# Mutating a nanobody against a DUF465 protein

The target is a DUF465 domain-containing protein from Thermodesulfobacteriota: MEPRDEAIAKILVKESEEFRREMEAHQRYERILEELNRRPHLTPEEEMERKKIQKLKLAGKDRMARMILAYRKAHPEVGS

The starting binder is a 126-residue nanobody: EVQLLESGGGLVQAGDSLRLSCAASGRSIILFNMGWFRQAPGKEREFVAAIDSIRLSTYYADSVKGRFTISRDNAKNTVYLQMNSLKPEDTAIYYCAARRLLYPIDPKFSQAYLYWGQGTQVTVSS

The two are predicted to dock like this:
């Protein structure tokens, strides 16, 4: 992540409840994936859940990137 | 194959508070959405509360809203039900239950839950 985007993310964590909720969900997805990945073999149901969680995590990351981009466009002086 | 064990039930007076615990073993509760149900004598099992693992959204039956709070502690692998302002109508066996994270059914439906505890008795006297 670019340093400017990291600075904006820190601002959004403090100022946006929506961004905080997305960040916290992202962290929970990571912990779920870590727990699923601890097992050497997953059941077919667990494999489906892992794939769906990976997709949900990626979608949340895209939403956060769009929020960072929107903030950057509205505040071109931040992190320059 | 998560095992659930409820505790904290007992006999209390109307207006009292109790905190129920649901200790999980075998699997981490982070892999499940969790719920509490109850069953009074001669009545069907009814939904009480649920909590999602990912967004931590909570759901409550209308009869307990504002009085009961569901929470989870992933480090202790435990789900809680804080029950305040207890009424005689709250008398029941309380069950902890777990359903898979992405099961696409209303959390109020008991049929969505795959794993159940044995229950803990709560009795509220007037």
């Amino acid at each position: 992540m670019e340093p400017r985007d990291e600075a904006i993310a820190k601002i959004l964590v403090k100022e946006s409840e929506e961004f905080r909720r997305e960040m916290e969900a992202h962290q929970r997805y990571e912990r779920i994936l870590e727990e699923l990945n601890r097992r050497p073999h997953l059941t077919p149901e667990e494999e489906m859940e892992r794939k769906k969680i990976q997709k949900l995590k990626l979608a949340g990351k895209d939403r956060m990137a769009r929020m960072i981009l929107a903030y950057r466009k509205a505040h071109p002086e931040v992190g320059s | 194959e998560v095992q659930l064990l409820e505790s904290g039930g007992g006999l209390v007076q109307a207006g009292d508070s109790l905190r129920l615990s649901c200790a999980a073993s075998g699997r981490s509760i982070i892999l499940f959405n969790m719920g509490w149900f109850r069953q009074a004598p001669g009545k069907e099992r009814e939904f009480v509360a649920a909590i999602d693992s990912i967004r931590l959204s909570t759901y409550y039956a209308d009869s307990v809203k504002g009085r009961f709070t569901i929470s989870r502690d992933n480090a202790k692998n435990t789900v809680y039900l804080q029950m305040n302002s207890l009424k005689p109508e709250d008398t029941a066996i309380y069950y902890c239950a777990a359903r898979r994270l992405l099961y696409p059914i209303d959390p109020k439906f008991s049929q969505a839950y795959l794993y159940w505890g044995q229950g803990t008795q709560v009795t509220v006297s007037s």

The site is mostly helical. The target's Ile32, Leu36, Ile53 and Leu56 offer hydrophobic surface amid charged residues, including Arg28, Glu35, Glu45, Glu46, Glu49, Lys52 and a loop residue, Arg39. All three of the nanobody's binding loops, CDR1, CDR2 and CDR3, reach it.

Every structure and effect on binding here comes from computation, not experiment. Numbering is sequential along each chain, rather than by an antibody scheme. Each trial mutates the parent, the best binder so far, and is compared with it.

## Trial 1: I54V and Q111R

What's the verdict on I54V with Q111R? Favourable: predicted binding improves, and this becomes the parent.

In CDR2, Val54 keeps the backbone hydrogen bond to target Arg28 but packs against target Ile53 instead of Tyr29 and Ile32. Binder Leu101 also leaves target Ile32. Position 111, in CDR3, makes no steady contact before or after. The smaller valine may fit better, but neither mutation is tested alone.

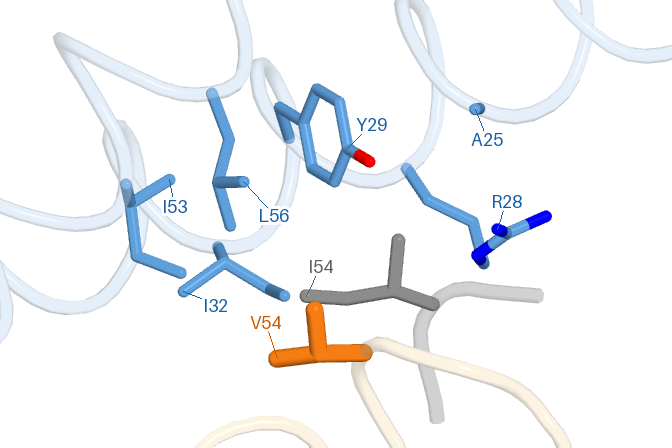
I54V near target Arg28, Tyr29, Ile32 and Ile53, with the old side chain gray, the new one orange and target residues blue. Only one of the repeated predictions is pictured each time, with dashes for its possible hydrogen bonds; the text follows the consensus of the predictions, so the two can differ.

## Trial 2: R27V and L102E

Is the R27V and L102E variant worth pursuing? No, it is predicted to bind far worse.

In the parent, CDR1's Arg27 forms a salt bridge with target Glu46, and CDR3's Leu102 packs against target Lys52 and Ile53. The variant cannot be placed reliably. Valine cannot form that bridge, and glutamate would put negative charge near target Glu49, so either could be responsible.

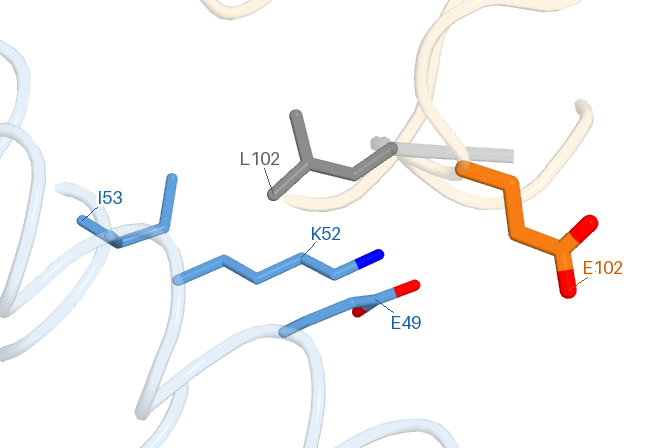
L102E laid onto the parent's pose, beside target Glu49, Lys52 and Ile53.

## Trial 3: L102F

Would L102F bind better or worse than the parent? Better, by prediction, and it is carried forward.

Phe102 keeps leucine's contacts with target Lys52 and Ile53 and extends to target Glu49 and Leu56. As the only mutation, it earns the credit. The broad ring probably covers more hydrophobic surface, including the carbon stems of the charged side chains.

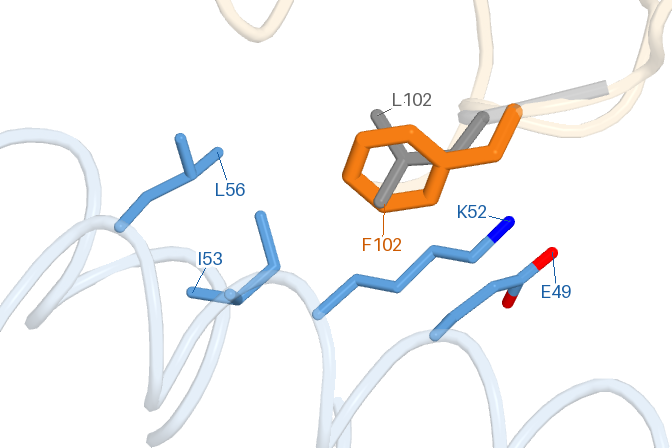
L102F with target Glu49, Lys52, Ile53 and Leu56.

## Trial 4: I105L

Would I105L hurt the binder's grip? No, modelled binding holds about steady.

Neither isoleucine nor leucine at this CDR3 position touches the target steadily, so exchanging these similar side chains probably changes little. The parent keeps Ile105.

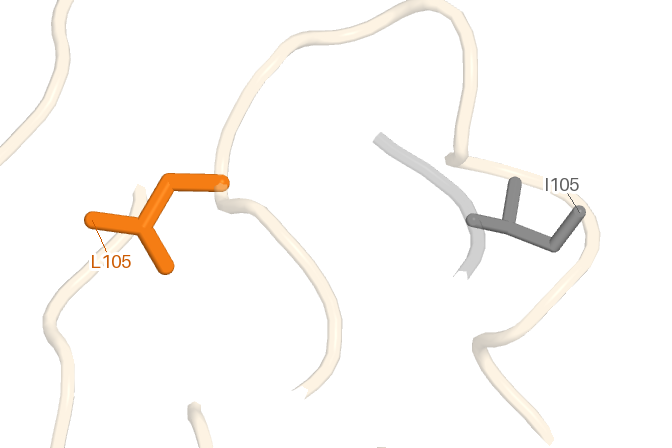
I105L with the parent laid onto the new pose and no target residue close enough to draw.

## Trial 5: I30V and F102S

How do I30V and F102S fare together? Unfavourably, with weaker predicted binding.

In CDR1, Ile30 packs against target Arg31, Ile32 and Glu35, whereas valine reaches only Glu35. Ser102 hydrogen-bonds to target Glu49 and still touches Lys52, but gives up Ile53 and Leu56. Binder Arg55 gains a salt bridge to target Glu22. The new polar contacts apparently cannot repay the lost packing.

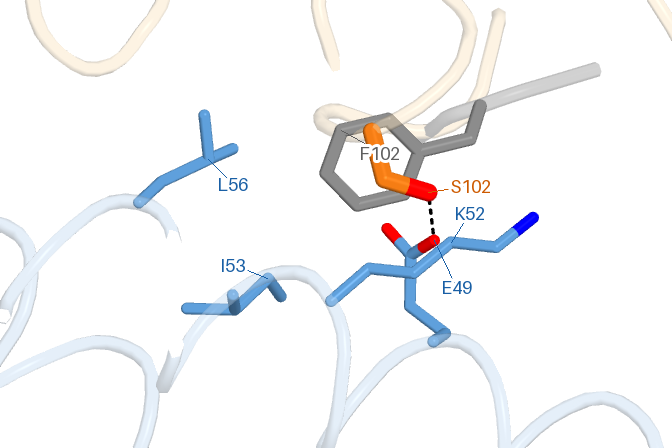
F102S with target Glu49, Lys52, Ile53 and Leu56.

## Trial 6: I30Y and L31M

Does I30Y with L31M merit pursuit? No, computed binding is far worse.

Tyr30 retains target Arg31 and Ile32 but loses Glu35. Next along CDR1, Met31 adds target Ile32 to leucine's contacts with Glu35 and Leu36. Binder Arg100 loses its salt bridge to target Glu46. A bulky ring and a longer neighbour may reseat the loop, though these modest shifts hardly explain so large a drop.

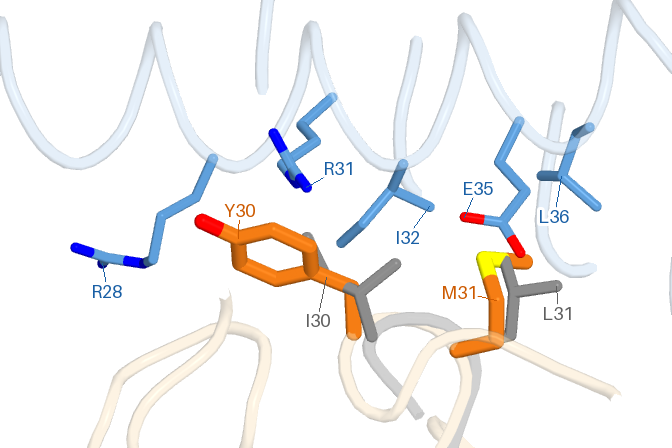
I30Y and L31M near target Arg31, Ile32, Glu35 and Leu36.

## Trial 7: S53Y

Is S53Y a better or worse choice than the parent? Neither: predicted binding is about the same, so Ser53 stays.

In CDR2, Tyr53 keeps serine's backbone hydrogen bond to target Arg28 and adds packing against Arg28 and Ile32. However, binder Val54 loses target Ile53, and binder Arg100 loses target Glu46. Gains and losses may simply cancel.

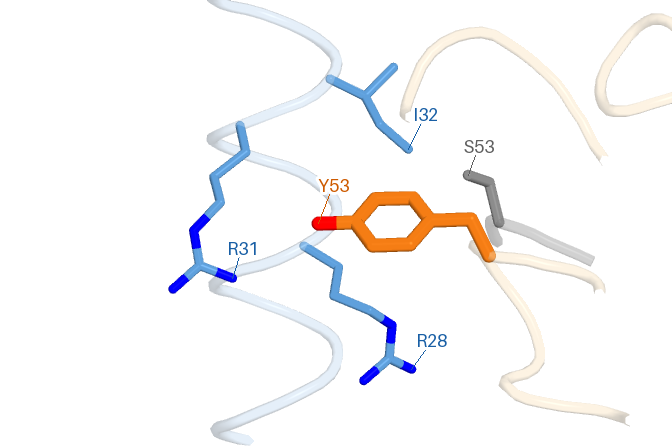
S53Y beside target Arg28, Arg31 and Ile32.

## Trial 8: L56I and R100W

Would L56I with R100W loosen the binder's hold? Yes, the predicted weakening is large.

At binder position 56 in CDR2, both side chains pack against target Arg28. In CDR3, Trp100 lies against target Glu46 and Glu49, where arginine forms salt bridges. Leaving those acids without a positive partner is the likelier cause, despite new backbone hydrogen bonds from the loop to Glu49, but the pairing prevents certainty.

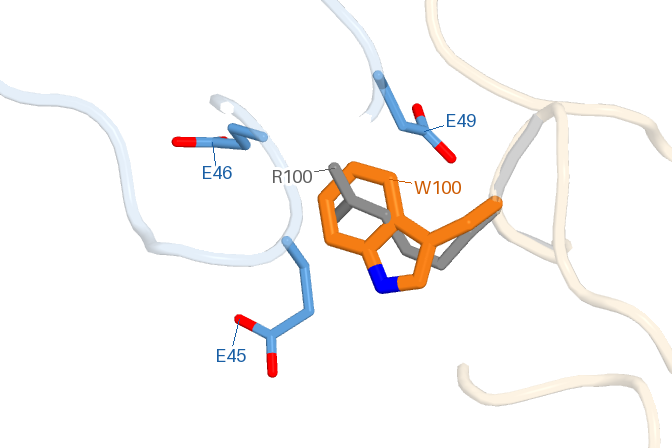
R100W with target Glu45, Glu46 and Glu49.

## Trial 9: R27L and L31I

What's the verdict on R27L with L31I? Unfavourable: modelled binding weakens.

Arg27 packs against target Arg39, despite their like charges, and pairs with target Glu46. Leu27 makes no steady contact. Ile31 keeps target Glu35 and Leu36 and adds Ile32, so losing arginine's reach and charge seems the more plausible cause.

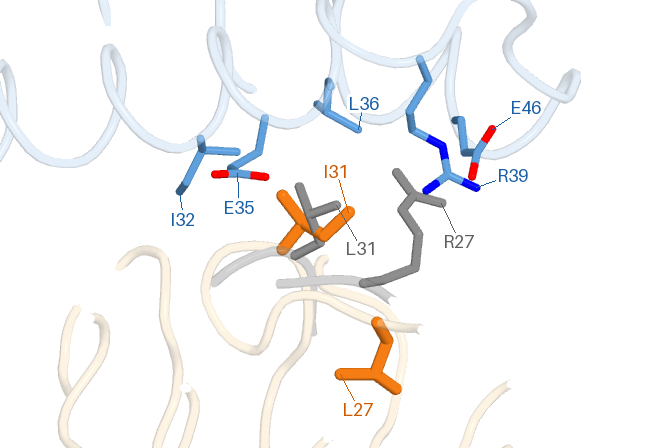
R27L and L31I with target Ile32, Glu35, Leu36, Arg39 and Glu46.

## Trial 10: I29L and R55T

Is the I29L and R55T variant worth pursuing? Yes, it is predicted to bind better and becomes the parent.

Position 29 in CDR1 has no steady contact either way, and position 55 in CDR2 only grazes target Arg28 before and after. Binder Leu101 gains packing against target Glu49, while binder Ser53 loses its hydrogen bond to Arg28. Removing a positive charge near Arg28 might help, but the contacts give no clear explanation.

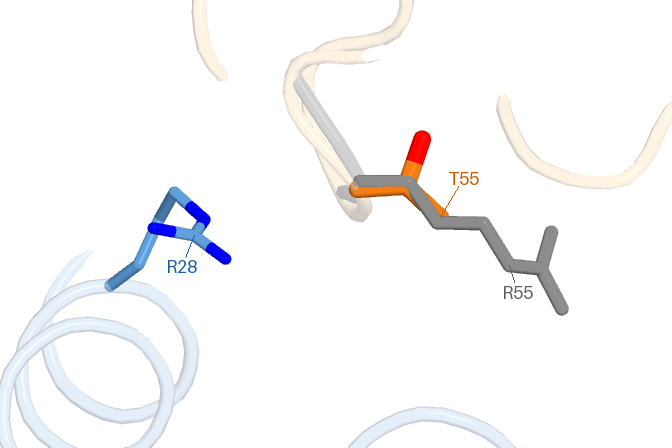
R55T beside target Arg28.

## Trial 11: I30N and R100K

Would I30N with R100K bind better or worse than the parent? Far worse, according to the prediction.

No dependable pose emerges. Asparagine puts a polar amide where Ile30 packs against target Ile32 and its neighbours. Lysine keeps Arg100's charge but lacks the broad, forked tip that pairs with target Glu46 and Glu49. Either could matter.

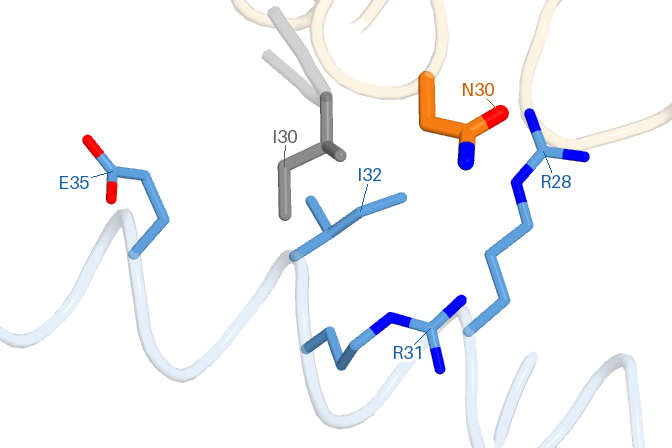
I30N near target Arg28, Arg31, Ile32 and Glu35.

## Trial 12: S28R and V54F

Would S28R with V54F hurt the binder's grip? Yes, computed binding falls sharply.

In CDR1, the new arginine touches target Glu35 as serine does, without forming a salt bridge. Phe54 keeps valine's contacts and adds target Tyr29 and Ile32. Meanwhile, binder Arg100 loses target Glu46, and binder Leu101 loses target Glu49. The added bulk may displace CDR3.

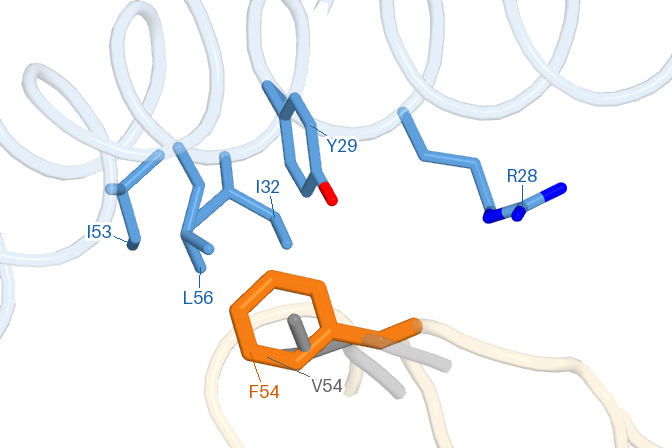
V54F with target Arg28, Tyr29, Ile32, Ile53 and Leu56.

## Trial 13: L56F and L101N

How do L56F and L101N come out? Unfavourably, with far weaker predicted binding.

The parent's Leu56 rests against target Arg28, and its Leu101, in CDR3, against target Glu49. The variant's placement is too uncertain to read contacts from. The ring could crowd CDR2, or the polar asparagine could undo CDR3's packing.

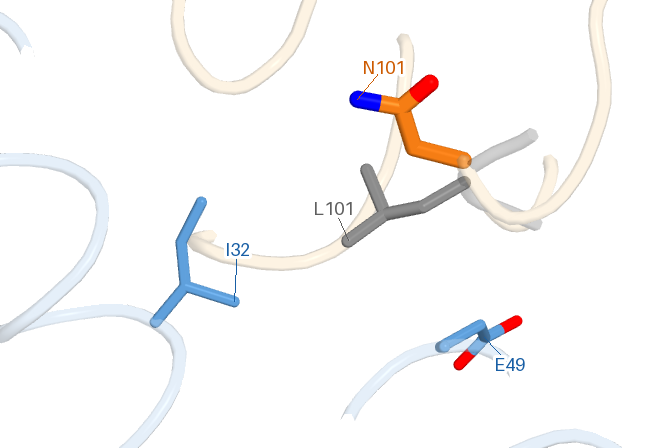
L101N laid onto the parent's pose, near target Ile32 and Glu49.

## Trial 14: F102S

Is F102S worth pursuing on its own? No, it is predicted to bind worse.

As in trial 5, serine hydrogen-bonds to target Glu49 but abandons target Ile53 and Leu56. Binder Arg100 also loses its salt bridges to target Glu46 and Glu49. This mutation is thus costly even without I30V, suggesting that the ring both covers hydrophobic surface and steadies the loop.

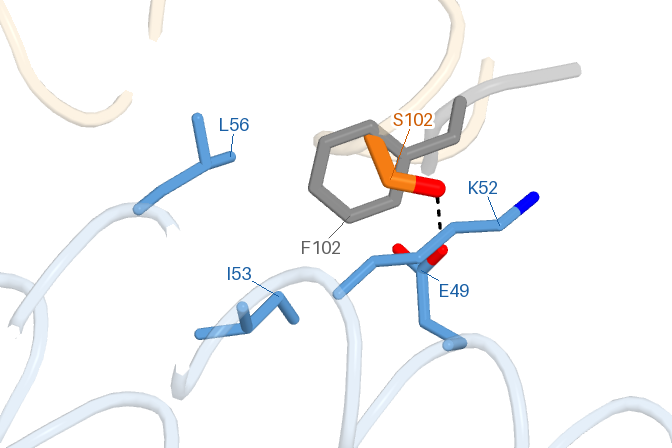
F102S with target Glu49, Lys52, Ile53 and Leu56.

## Trial 15: V54I and L101V

Does V54I with L101V bind better or worse than the parent? Worse; modelled binding drops.

Ile54 keeps valine's contacts with target Arg28 and Ile53, and Val101 still touches target Glu49, so the contacts leave the drop unexplained. A preference for valine at 54 would agree with trials 1 and 12, but shortening Leu101 could equally be the cause.

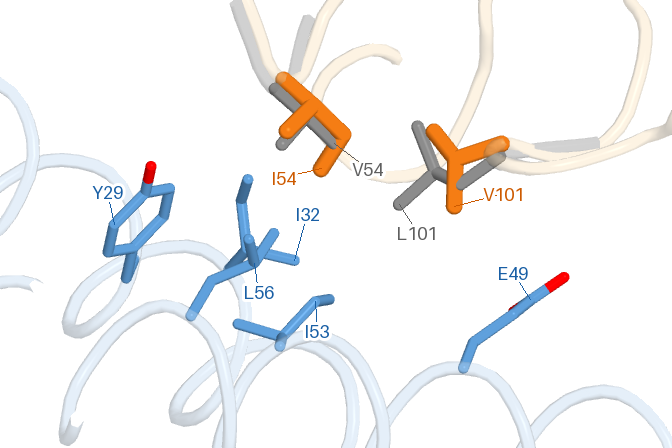
V54I and L101V with target Tyr29, Ile32, Glu49, Ile53 and Leu56.

## Trial 16: R27N and R100K

Would R27N with R100K weaken the binder's hold? Yes, by a large predicted margin.

Asn27 hydrogen-bonds to target Arg39 but loses the salt bridge to target Glu46. Lys100 still touches target Glu45, yet pairs with neither Glu46 nor Glu49. The acidic patch loses both arginine partners, which probably explains the fall and suggests that charge alone is insufficient at 100.

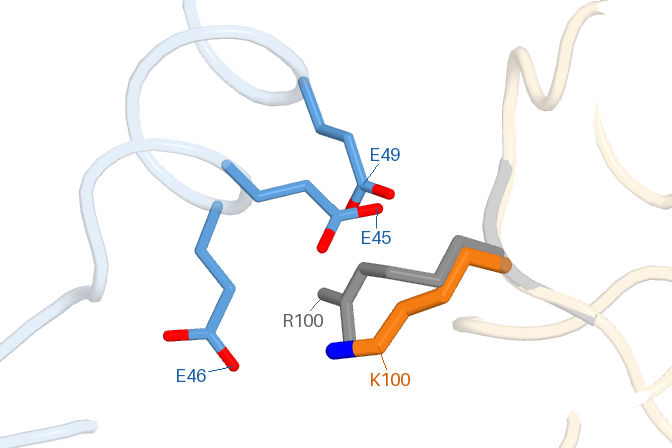
R100K with target Glu45, Glu46 and Glu49.

## Trial 17: L31Y

What's the verdict on L31Y? Strongly unfavourable: predicted binding is far weaker.

Leu31 sits against target Glu35 and Leu36, and tyrosine here is enough to leave the binder without a reliable pose. Methionine and isoleucine both keep those contacts in earlier trials, so the rigid ring is probably too bulky for this spot.

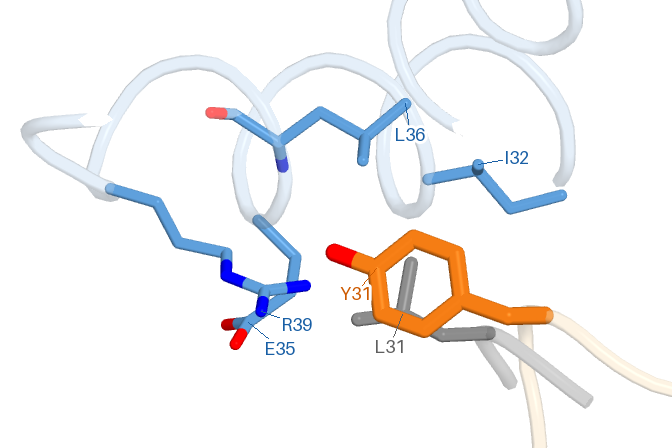
L31Y near target Ile32, Glu35, Leu36 and Arg39.

## Trial 18: S53R and R100W

Is S53R with R100W worth taking further? No, its computed binding is far worse.

The complex cannot be modelled with confidence. Binder Ser53 only skims target Arg28 and Ile32, and arginine there would bring like charges together. Trp100 again removes the positive partner of target Glu46 and Glu49. Both could contribute.

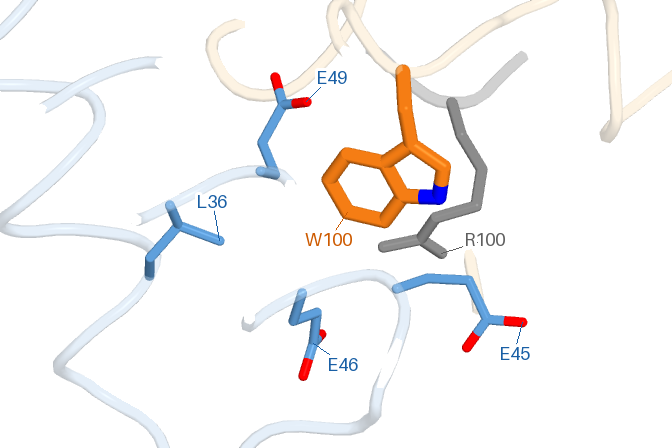
R100W with target Leu36, Glu45, Glu46 and Glu49.

## What this target wants from a binder

The best design is the parent from trial 10, carrying I29L, I54V, R55T, L102F and Q111R. It is predicted to bind far better than the start, with moderate confidence in the modelled interface.

Its sequence is: EVQLLESGGGLVQAGDSLRLSCAASGRSLILFNMGWFRQAPGKEREFVAAIDSVTLSTYYADSVKGRFTISRDNAKNTVYLQMNSLKPEDTAIYYCAARRLFYPIDPKFSRAYLYWGQGTQVTVSS

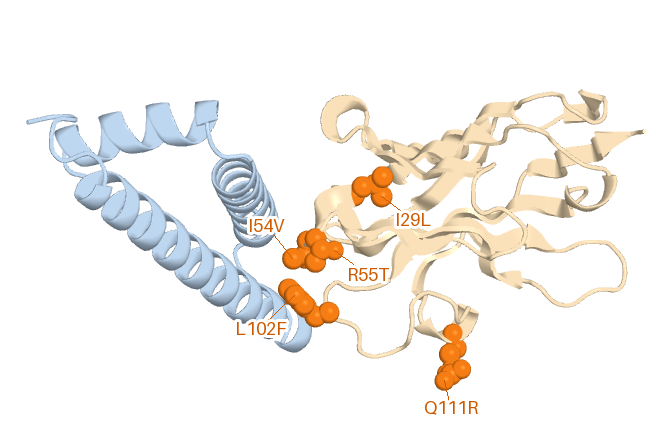
The whole final complex, with the target pale blue, the binder pale orange and side chains that differ from the start as orange spheres.

The predictions favour a large hydrophobic side chain at binder position 102, over target Ile53 and Leu56. This is the best-isolated lesson: phenylalanine beats both leucine and serine.

They also favour Arg27 and Arg100 facing the acidic patch around target Glu46 and Glu49. Every variant replacing either fares worse, even with lysine at 100, although each carries a second mutation.

Elsewhere, the predictions favour moderately sized aliphatic side chains: binder Ile30 and Leu31 against the target helix bearing Ile32, Glu35 and Leu36, binder Val54 and Leu56 by target Arg28, and binder Leu101 against target Glu49. Tyrosine at 31 is the clearest substitution to avoid. On paired evidence, the predictions also discourage rings at 30, 54 and 56, and polar replacements at 30 and 101.